# Reading an antibody interface with PhnA

The target is a PhnA protein from unclassified Deltaproteobacteria, possibly just one domain of it. The site is mostly helical and spans two stretches, R72 to W86 and D106 to S117, mixing charged residues with exposed aromatic ones.

Target sequence: MARGLDRHRERLEALSLLGKNLTRRAGAKCELCEGTVGKVAALEIPPLPEEPEIERCALLCESCHRVVDGGRLSPDDLRFLETSAWSDLPVVQVMSVRLLRRLAEDSVHWASSLLDSLYLSPEVEEWLKAK

The binder is an antibody Fv with this starting sequence: VH: EVQLVQSGAEVKKPGASVKVSCKASGYTYGSLSMYWVRQAPGQGLEWIGEIFALPGVANFNEKFKSRATLTVDTSTSTAYLELSSLRSEDTAVYYCARPGIESYWGQGTLVTVSS VL: DIQMTQSPSSLSASVGDRVTITCKASQNIGNTLAWFQQKPGKAPKGLIRSGSTLLSGVPSRFSGSGSGTDFTLTISSLQPEDFATYYCQQSRYNPYTFGQGTKVEIK

The predicted pose of the binder on its target:
């Protein structure tokens, strides 16, 4: 019983520190749309590692959180992907490519064109394959 | 605040080329697309194409693809439309525009093609 | 090319009237439809994106509805500054296409 509480506390402390560092990295903005208002929250981007890693997390507003989680896409609201798809952060590029692929599958022309123009690092390509 | 300011009116002869500029202020071109639309006198709007500033790749309405070139100079925050082999039916006001959550349009550039 | 057909092509209305303009796409465009207002000698101004989302700074008397092929722009209480030409535009398929326009005039 006492060991379970200690591990739980350690996990919560690690997640809290991760969230704090993540907010600093993001400048308290959504890391997809760069929106500055409203609630932002950390989301782990699959595939999930055994322990939380900041490199696999993103700080997202509610609307971006919903679409990354598989929610319905509204293509005209997602034009910010033309910027986020070029992010230096692998997690941001991965999220962007996944959304662009869903848009392209739905015959959204600008998403297909943007995907054709992207250059992906080996790290991002491996991440996208692992699904 | 984002503003789009276009170059001045042009008068051209058939067969010539025109290059219209669109200077943006209040943002970097490296982050958003720019598209071009024209409007012939008394007519509706016609999309010409768009350019992603990163990496400078353009998509065109097939109608214009053989005659139109879109470029961006990120150092001056200026987008360009060049239309070659002009015809009288190319007489129109040419607009640059930025789509997205906000909508920004240049003031328009009248291009008149007459012999 | 996706044909965008607006109805009516023109209308006359008085200040305070409810105005409805329709836009029909020749095939399903999901919700990738925008509405624009244009006054003579001026560039178009965005009103609605994604079929129903009001752009920043646009008065709440403007609203958009519909998805797929049938879309509607509504002005709930027409104001003097609303007399203009209105265009719909689809942005799903290349080329992006506009409706032919609807001119709203003073009665």

All structures and outcomes here come from computation, not from laboratory measurement. Numbering runs sequentially along each chain. Antibody residues are marked heavy or light, and the residues they contact are the target's. Each mutant is made from and compared with the reference, the best design so far.

## Mutant 1

What happens with heavy F52Y, in CDR-H2, where the phenylalanine rests against target E82, W110, S113 and L114?

Predicted binding is much weaker. No reliable pose emerges, perhaps because the added hydroxyl finds neither room nor a partner in this partly hydrophobic patch.

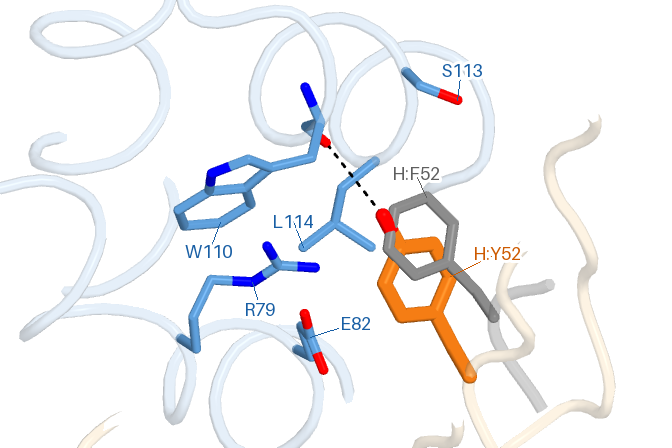
Heavy F52Y near target E82, W110, S113 and L114, with the old side chain gray, the new one orange and target residues blue. The close-ups each come from a single predicted structure, whose polar contacts are dashed; the text counts only contacts that most of the models share.

## Mutant 2

Light S50, in CDR-L2, hydrogen-bonds to target S74 and D77 and has a backbone hydrogen bond with D76. How does light S50N compare?

It comes out behind in the prediction. Asparagine keeps the bond to D77, loses the one with D76 and merely leans on S74. The longer amide probably cannot reproduce serine's close-range geometry.

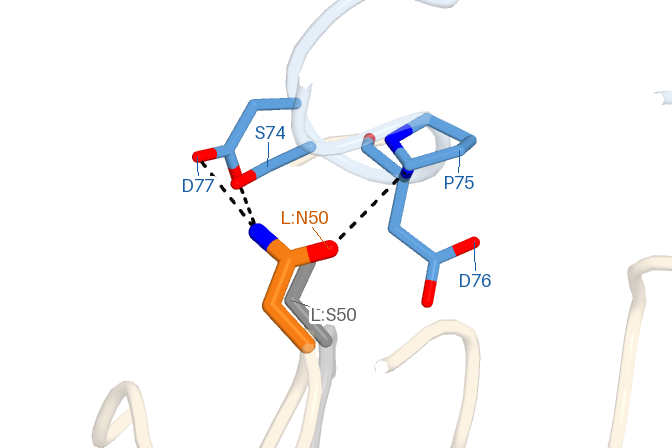
Light S50N beside target S74, P75, D76 and D77.

## Mutant 3

What about light S50T, which keeps a hydroxyl where serine meets target S74, D76 and D77?

This substitution is predicted to destabilize the complex severely, and the antibody has no dependable placement. Threonine's extra methyl may crowd a spot that suits only a very small side chain.

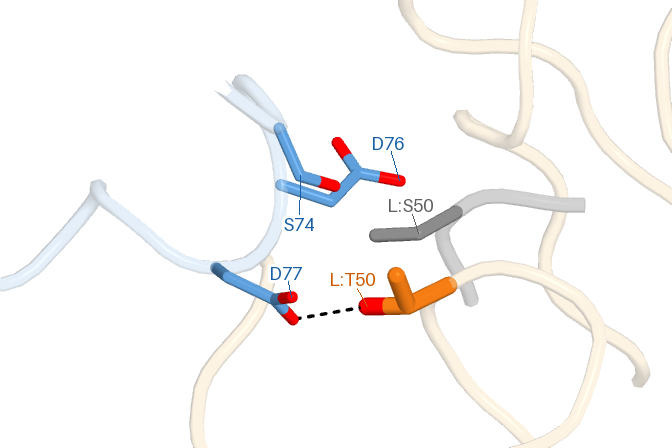
Light S50T with target S74, D76 and D77.

## Mutant 4

Heavy F52 sits in the patch around target W110, heavy G100 in CDR-H3 grazes R79, and light T32 in CDR-L1 rests on P75. What follows from combining heavy F52Y, heavy G100R and light T32S?

The mutant falls far behind in the prediction, with no trustworthy pose. Heavy F52Y did as much alone, so this says little about the other substitutions.

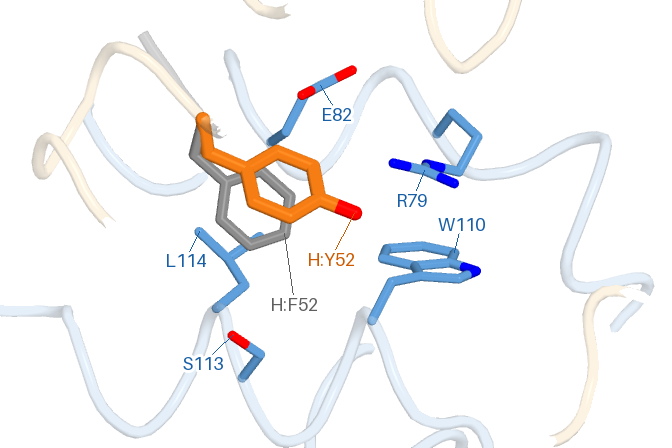
Heavy F52Y overlaid on the reference pose, near target R79, E82, W110 and L114.

## Mutant 5

Light N31, in CDR-L1, hydrogen-bonds to target S74. What does light N31S do?

It is expected to reduce affinity. Serine makes no lasting contact with the target, probably because it is too short to reach S74.

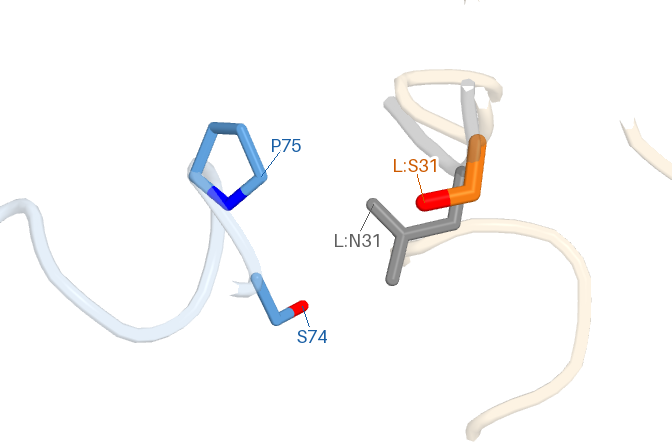
Light N31S near target S74 and P75.

## Mutant 6

Heavy L54, in CDR-H2, meets target W86 through packing and a backbone hydrogen bond. Light T32 touches P75, and framework residue light R49 forms a salt bridge with D77. How do heavy L54I, light T32F and light R49K fare together?

Predicted binding weakens sharply, and the pose is uncertain. Altered branching beside W86, a bulky ring beside P75 or a shorter reach toward D77 could each contribute, but their effects cannot be separated.

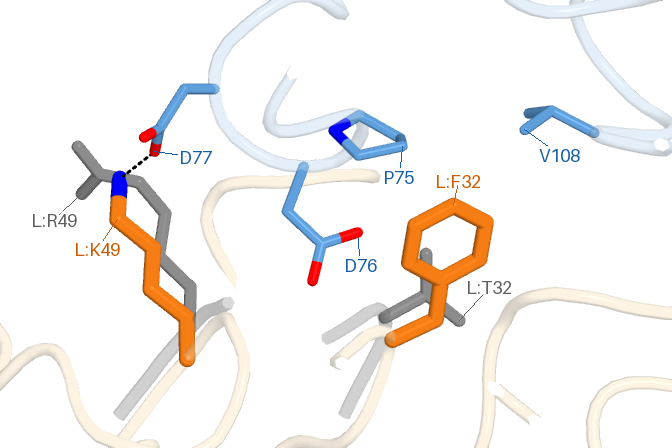
Light T32F and light R49K with target P75, D76, D77 and V108.

## Mutant 7

Heavy P55, in CDR-H2, lies against target W86 and S117. In CDR-L3, light R92 packs on D106, forms a salt bridge with it and bonds to the backbones of D106 and H109, while light N94 touches and hydrogen-bonds to H109. What do heavy P55T, light R92Q and light N94S bring?

They are predicted to destabilize the complex. Heavy T55 touches only W86. Light Q92 keeps the backbone bonds and packs on V108 but has no salt bridge, and light S94 touches H109 without bonding to it. Elsewhere, heavy S31 gains a hydrogen bond to E82 and heavy L54 loses its bond to W86. Lost polar contacts may be the cost, though no single substitution can be blamed.

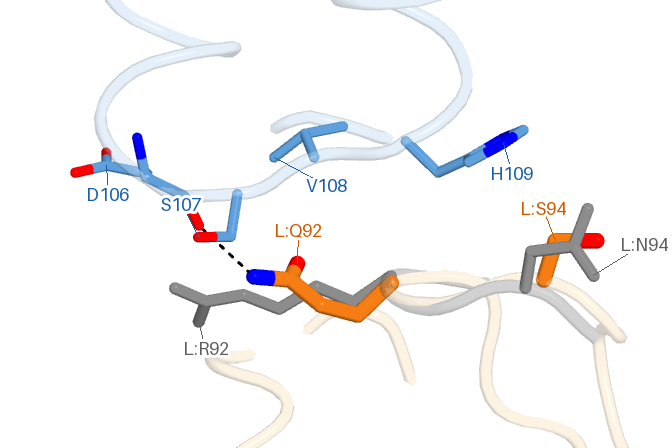
Light R92Q and light N94S beside target D106, S107, V108 and H109.

## Mutant 8

What is the effect of light T32R alone, replacing the threonine that rests on target P75?

A large drop in affinity is expected, and no convincing pose is found. A long, charged side chain is probably hard to fit where a compact one met the proline ring.

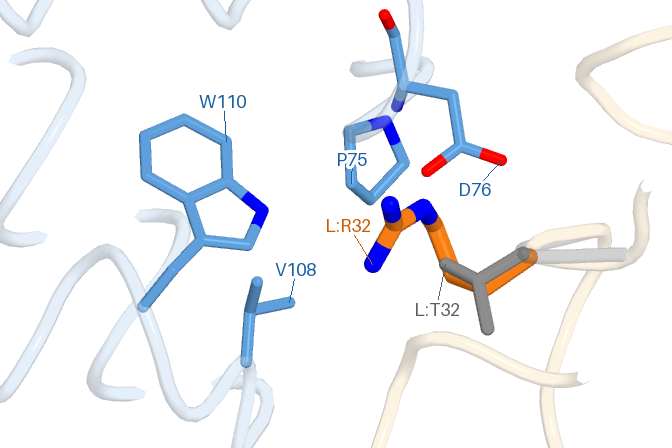
Light T32R overlaid on the reference pose, near target P75, D76, V108 and W110.

## Mutant 9

Heavy S31, in CDR-H1, has a backbone hydrogen bond with target T83, heavy F52 covers the W110 patch, and heavy G100 brushes R79. Where do heavy S31N, heavy F52T and heavy G100Q leave the design?

They leave it far behind in the prediction, without a settled pose. Losing the aromatic ring is a plausible cause, but the other substitutions may share responsibility.

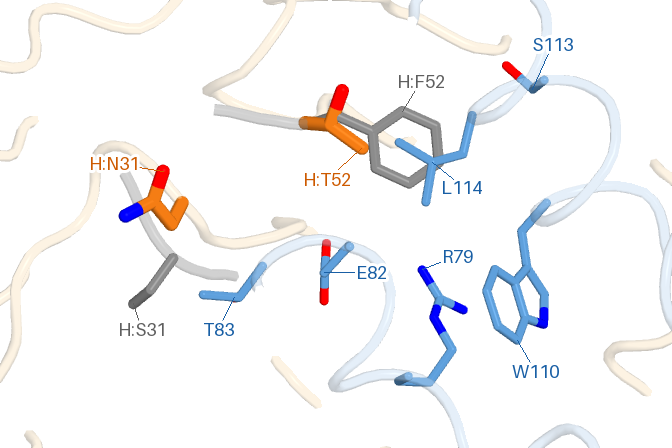
Heavy F52T and heavy S31N overlaid on the reference pose, near target E82, T83, W110 and L114.

## Mutant 10

Light R92 has its salt bridge with target D106 and its bonds to the backbones of D106 and H109. What changes with light R92H?

Predicted binding is stronger, and this mutant becomes the reference. Histidine preserves the backbone bonds and packs on V108, while the salt bridge goes, as does the bond between heavy L54 and W86. The salt bridge therefore seems dispensable, and a compact ring may fit well beside V108. Glutamine made the same contacts in mutant 7, so either side-chain shape or the accompanying substitutions could explain the difference.

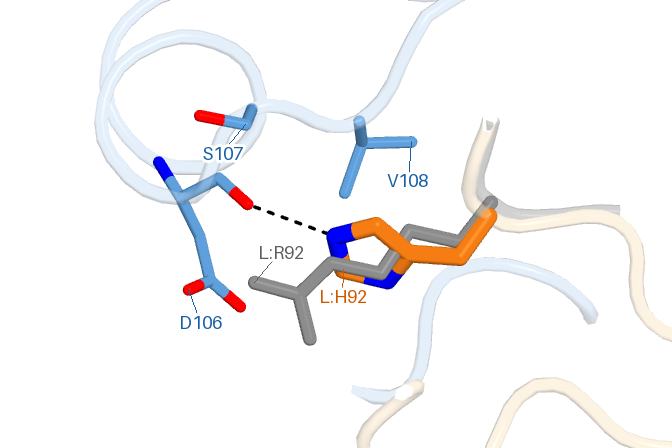
Light R92H with target D106, S107 and V108.

## Mutant 11

Heavy Y29 in CDR-H1 and heavy A53 in CDR-H2 make no regular target contact, while heavy P55 touches W86 and S117. How does the reference respond to heavy Y29F, A53T and P55V?

The combination is predicted to stabilize the complex and is carried forward as the new reference. Heavy F29 and T53 still make no regular contact, and heavy V55 packs only on W86. Heavy L32 now packs on R79 and light Y93 on S107, while light S50 loses its bond to D77. The loops may settle differently, but the contacts do not reveal which substitution helps.

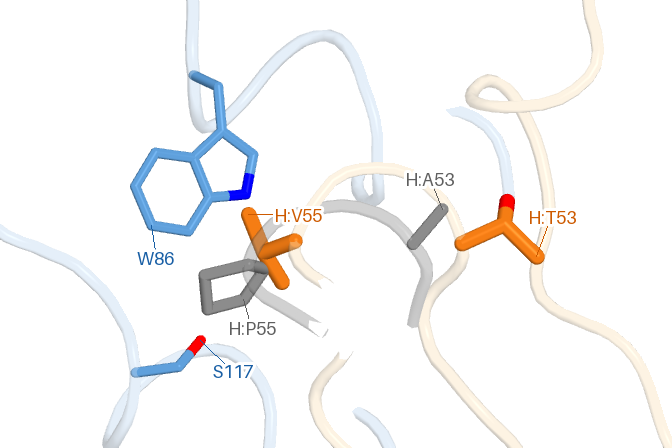
Heavy P55V and heavy A53T near target W86 and S117.

## Mutant 12

What does heavy F52I do, putting an aliphatic side chain where the ring meets target E82, W110, S113 and L114?

It is expected to reduce affinity greatly. Isoleucine only skims E82 and L114, and light Y96 loses a hydrogen bond to R79. Together with the tyrosine result, this suggests that the patch needs a broad, flat ring without a polar tip.

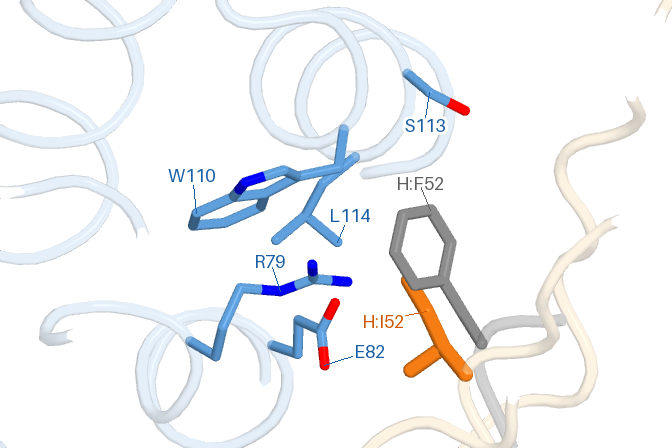
Heavy F52I among target R79, E82, W110, S113 and L114.

## Mutant 13

In the current reference, heavy S33 in CDR-H1 hydrogen-bonds to target R79 and E82, with a backbone bond to E82 as well. How does heavy S33D behave between these opposite charges?

Predicted binding is far weaker. Aspartate forms a salt bridge with R79 and keeps the backbone bond, but presses its negative charge against E82. Heavy F52 also loses contact with W110, though heavy V57 gains contact with S117. Repulsion and crowding probably outweigh the salt bridge.

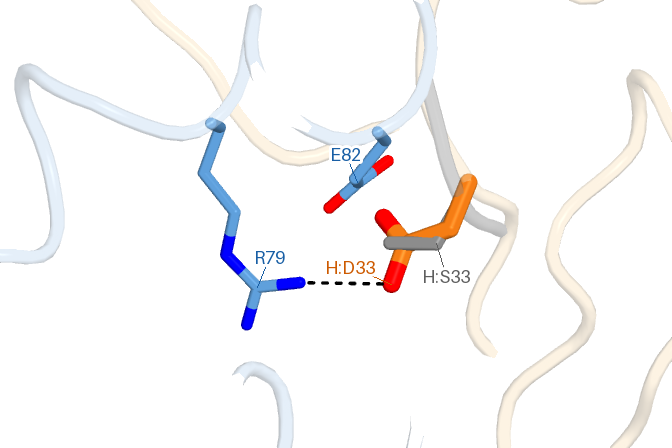
Heavy S33D with target R79 and E82.

## Mutant 14

Heavy G30, in CDR-H1, grazes target T83, and heavy T53 has no regular contact. Light H92 now packs on D106 and V108 and bonds to the backbones of D106 and H109. What comes of heavy G30R, heavy T53A and light H92N?

The prediction puts this mutant far behind. Neither new heavy residue holds a target contact, and light N92 keeps V108 and H109 but loses D106. Light Y96 loses its bond to R79, while heavy V57 gains packing on S117 and light S50 a backbone bond with D76. Losing D106 may matter, as may changes in heavy-chain loop shape, but neither is isolated.

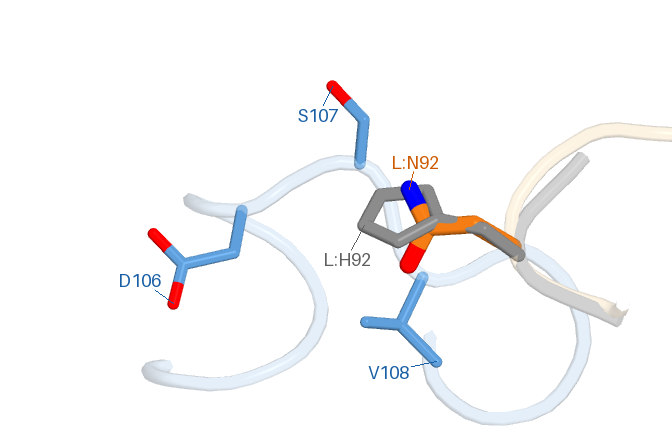
Light H92N beside target D106, S107 and V108.

## Mutant 15

Heavy S33 bonds to target R79 and E82, heavy L54 rests on W86, and light S50 bonds to S74. What happens with heavy S33Y, heavy L54I and light S50V?

The set is predicted to destabilize the complex badly, leaving no credible pose. Both serines give way to larger side chains, which fared poorly at these positions before, so crowding is plausible. The share due to heavy L54I is unknown.

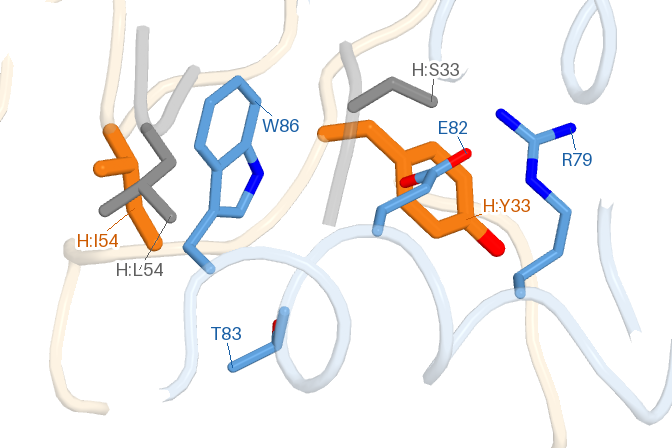
Heavy S33Y and heavy L54I near target R79, E82, T83 and W86.

## The resulting design

The best design overall is mutant 11, carrying light R92H and heavy Y29F, A53T and P55V. It comes out far ahead of the start in the prediction, and its interface is modelled with confidence.

Final sequence: VH: EVQLVQSGAEVKKPGASVKVSCKASGYTFGSLSMYWVRQAPGQGLEWIGEIFTLVGVANFNEKFKSRATLTVDTSTSTAYLELSSLRSEDTAVYYCARPGIESYWGQGTLVTVSS VL: DIQMTQSPSSLSASVGDRVTITCKASQNIGNTLAWFQQKPGKAPKGLIRSGSTLLSGVPSRFSGSGSGTDFTLTISSLQPEDFATYYCQQSHYNPYTFGQGTKVEIK

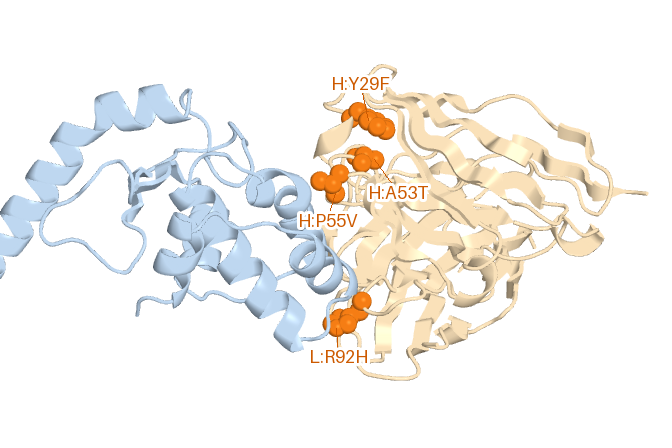
The whole final complex, with the target pale blue, the binder pale orange and side chains that differ from the start as orange spheres.

## What this target wants

On the heavy chain, the predictions favor phenylalanine at 52 against target E82, W110, S113 and L114, and a small, neutral serine at 33 between R79 and E82. Heavy E50 pairs with R79, heavy N59 bonds to S113, and nonpolar heavy L54 and V55 cover W86, though none of these is tested alone.

On the light chain, they favor asparagine at 31 and serine at 50, both bonding to target S74, and histidine at 92 against D106 and V108. The modelled interface also retains light R49 with D77, light S91 with D76, light N94 with H109 and light Y96 with R79.

The predictions argue against tyrosine or isoleucine at heavy 52, a negative charge beside target E82, enlarging light S50, shortening light N31 and placing arginine at light 32. In these models, close fit appears to count for more than an extra salt bridge.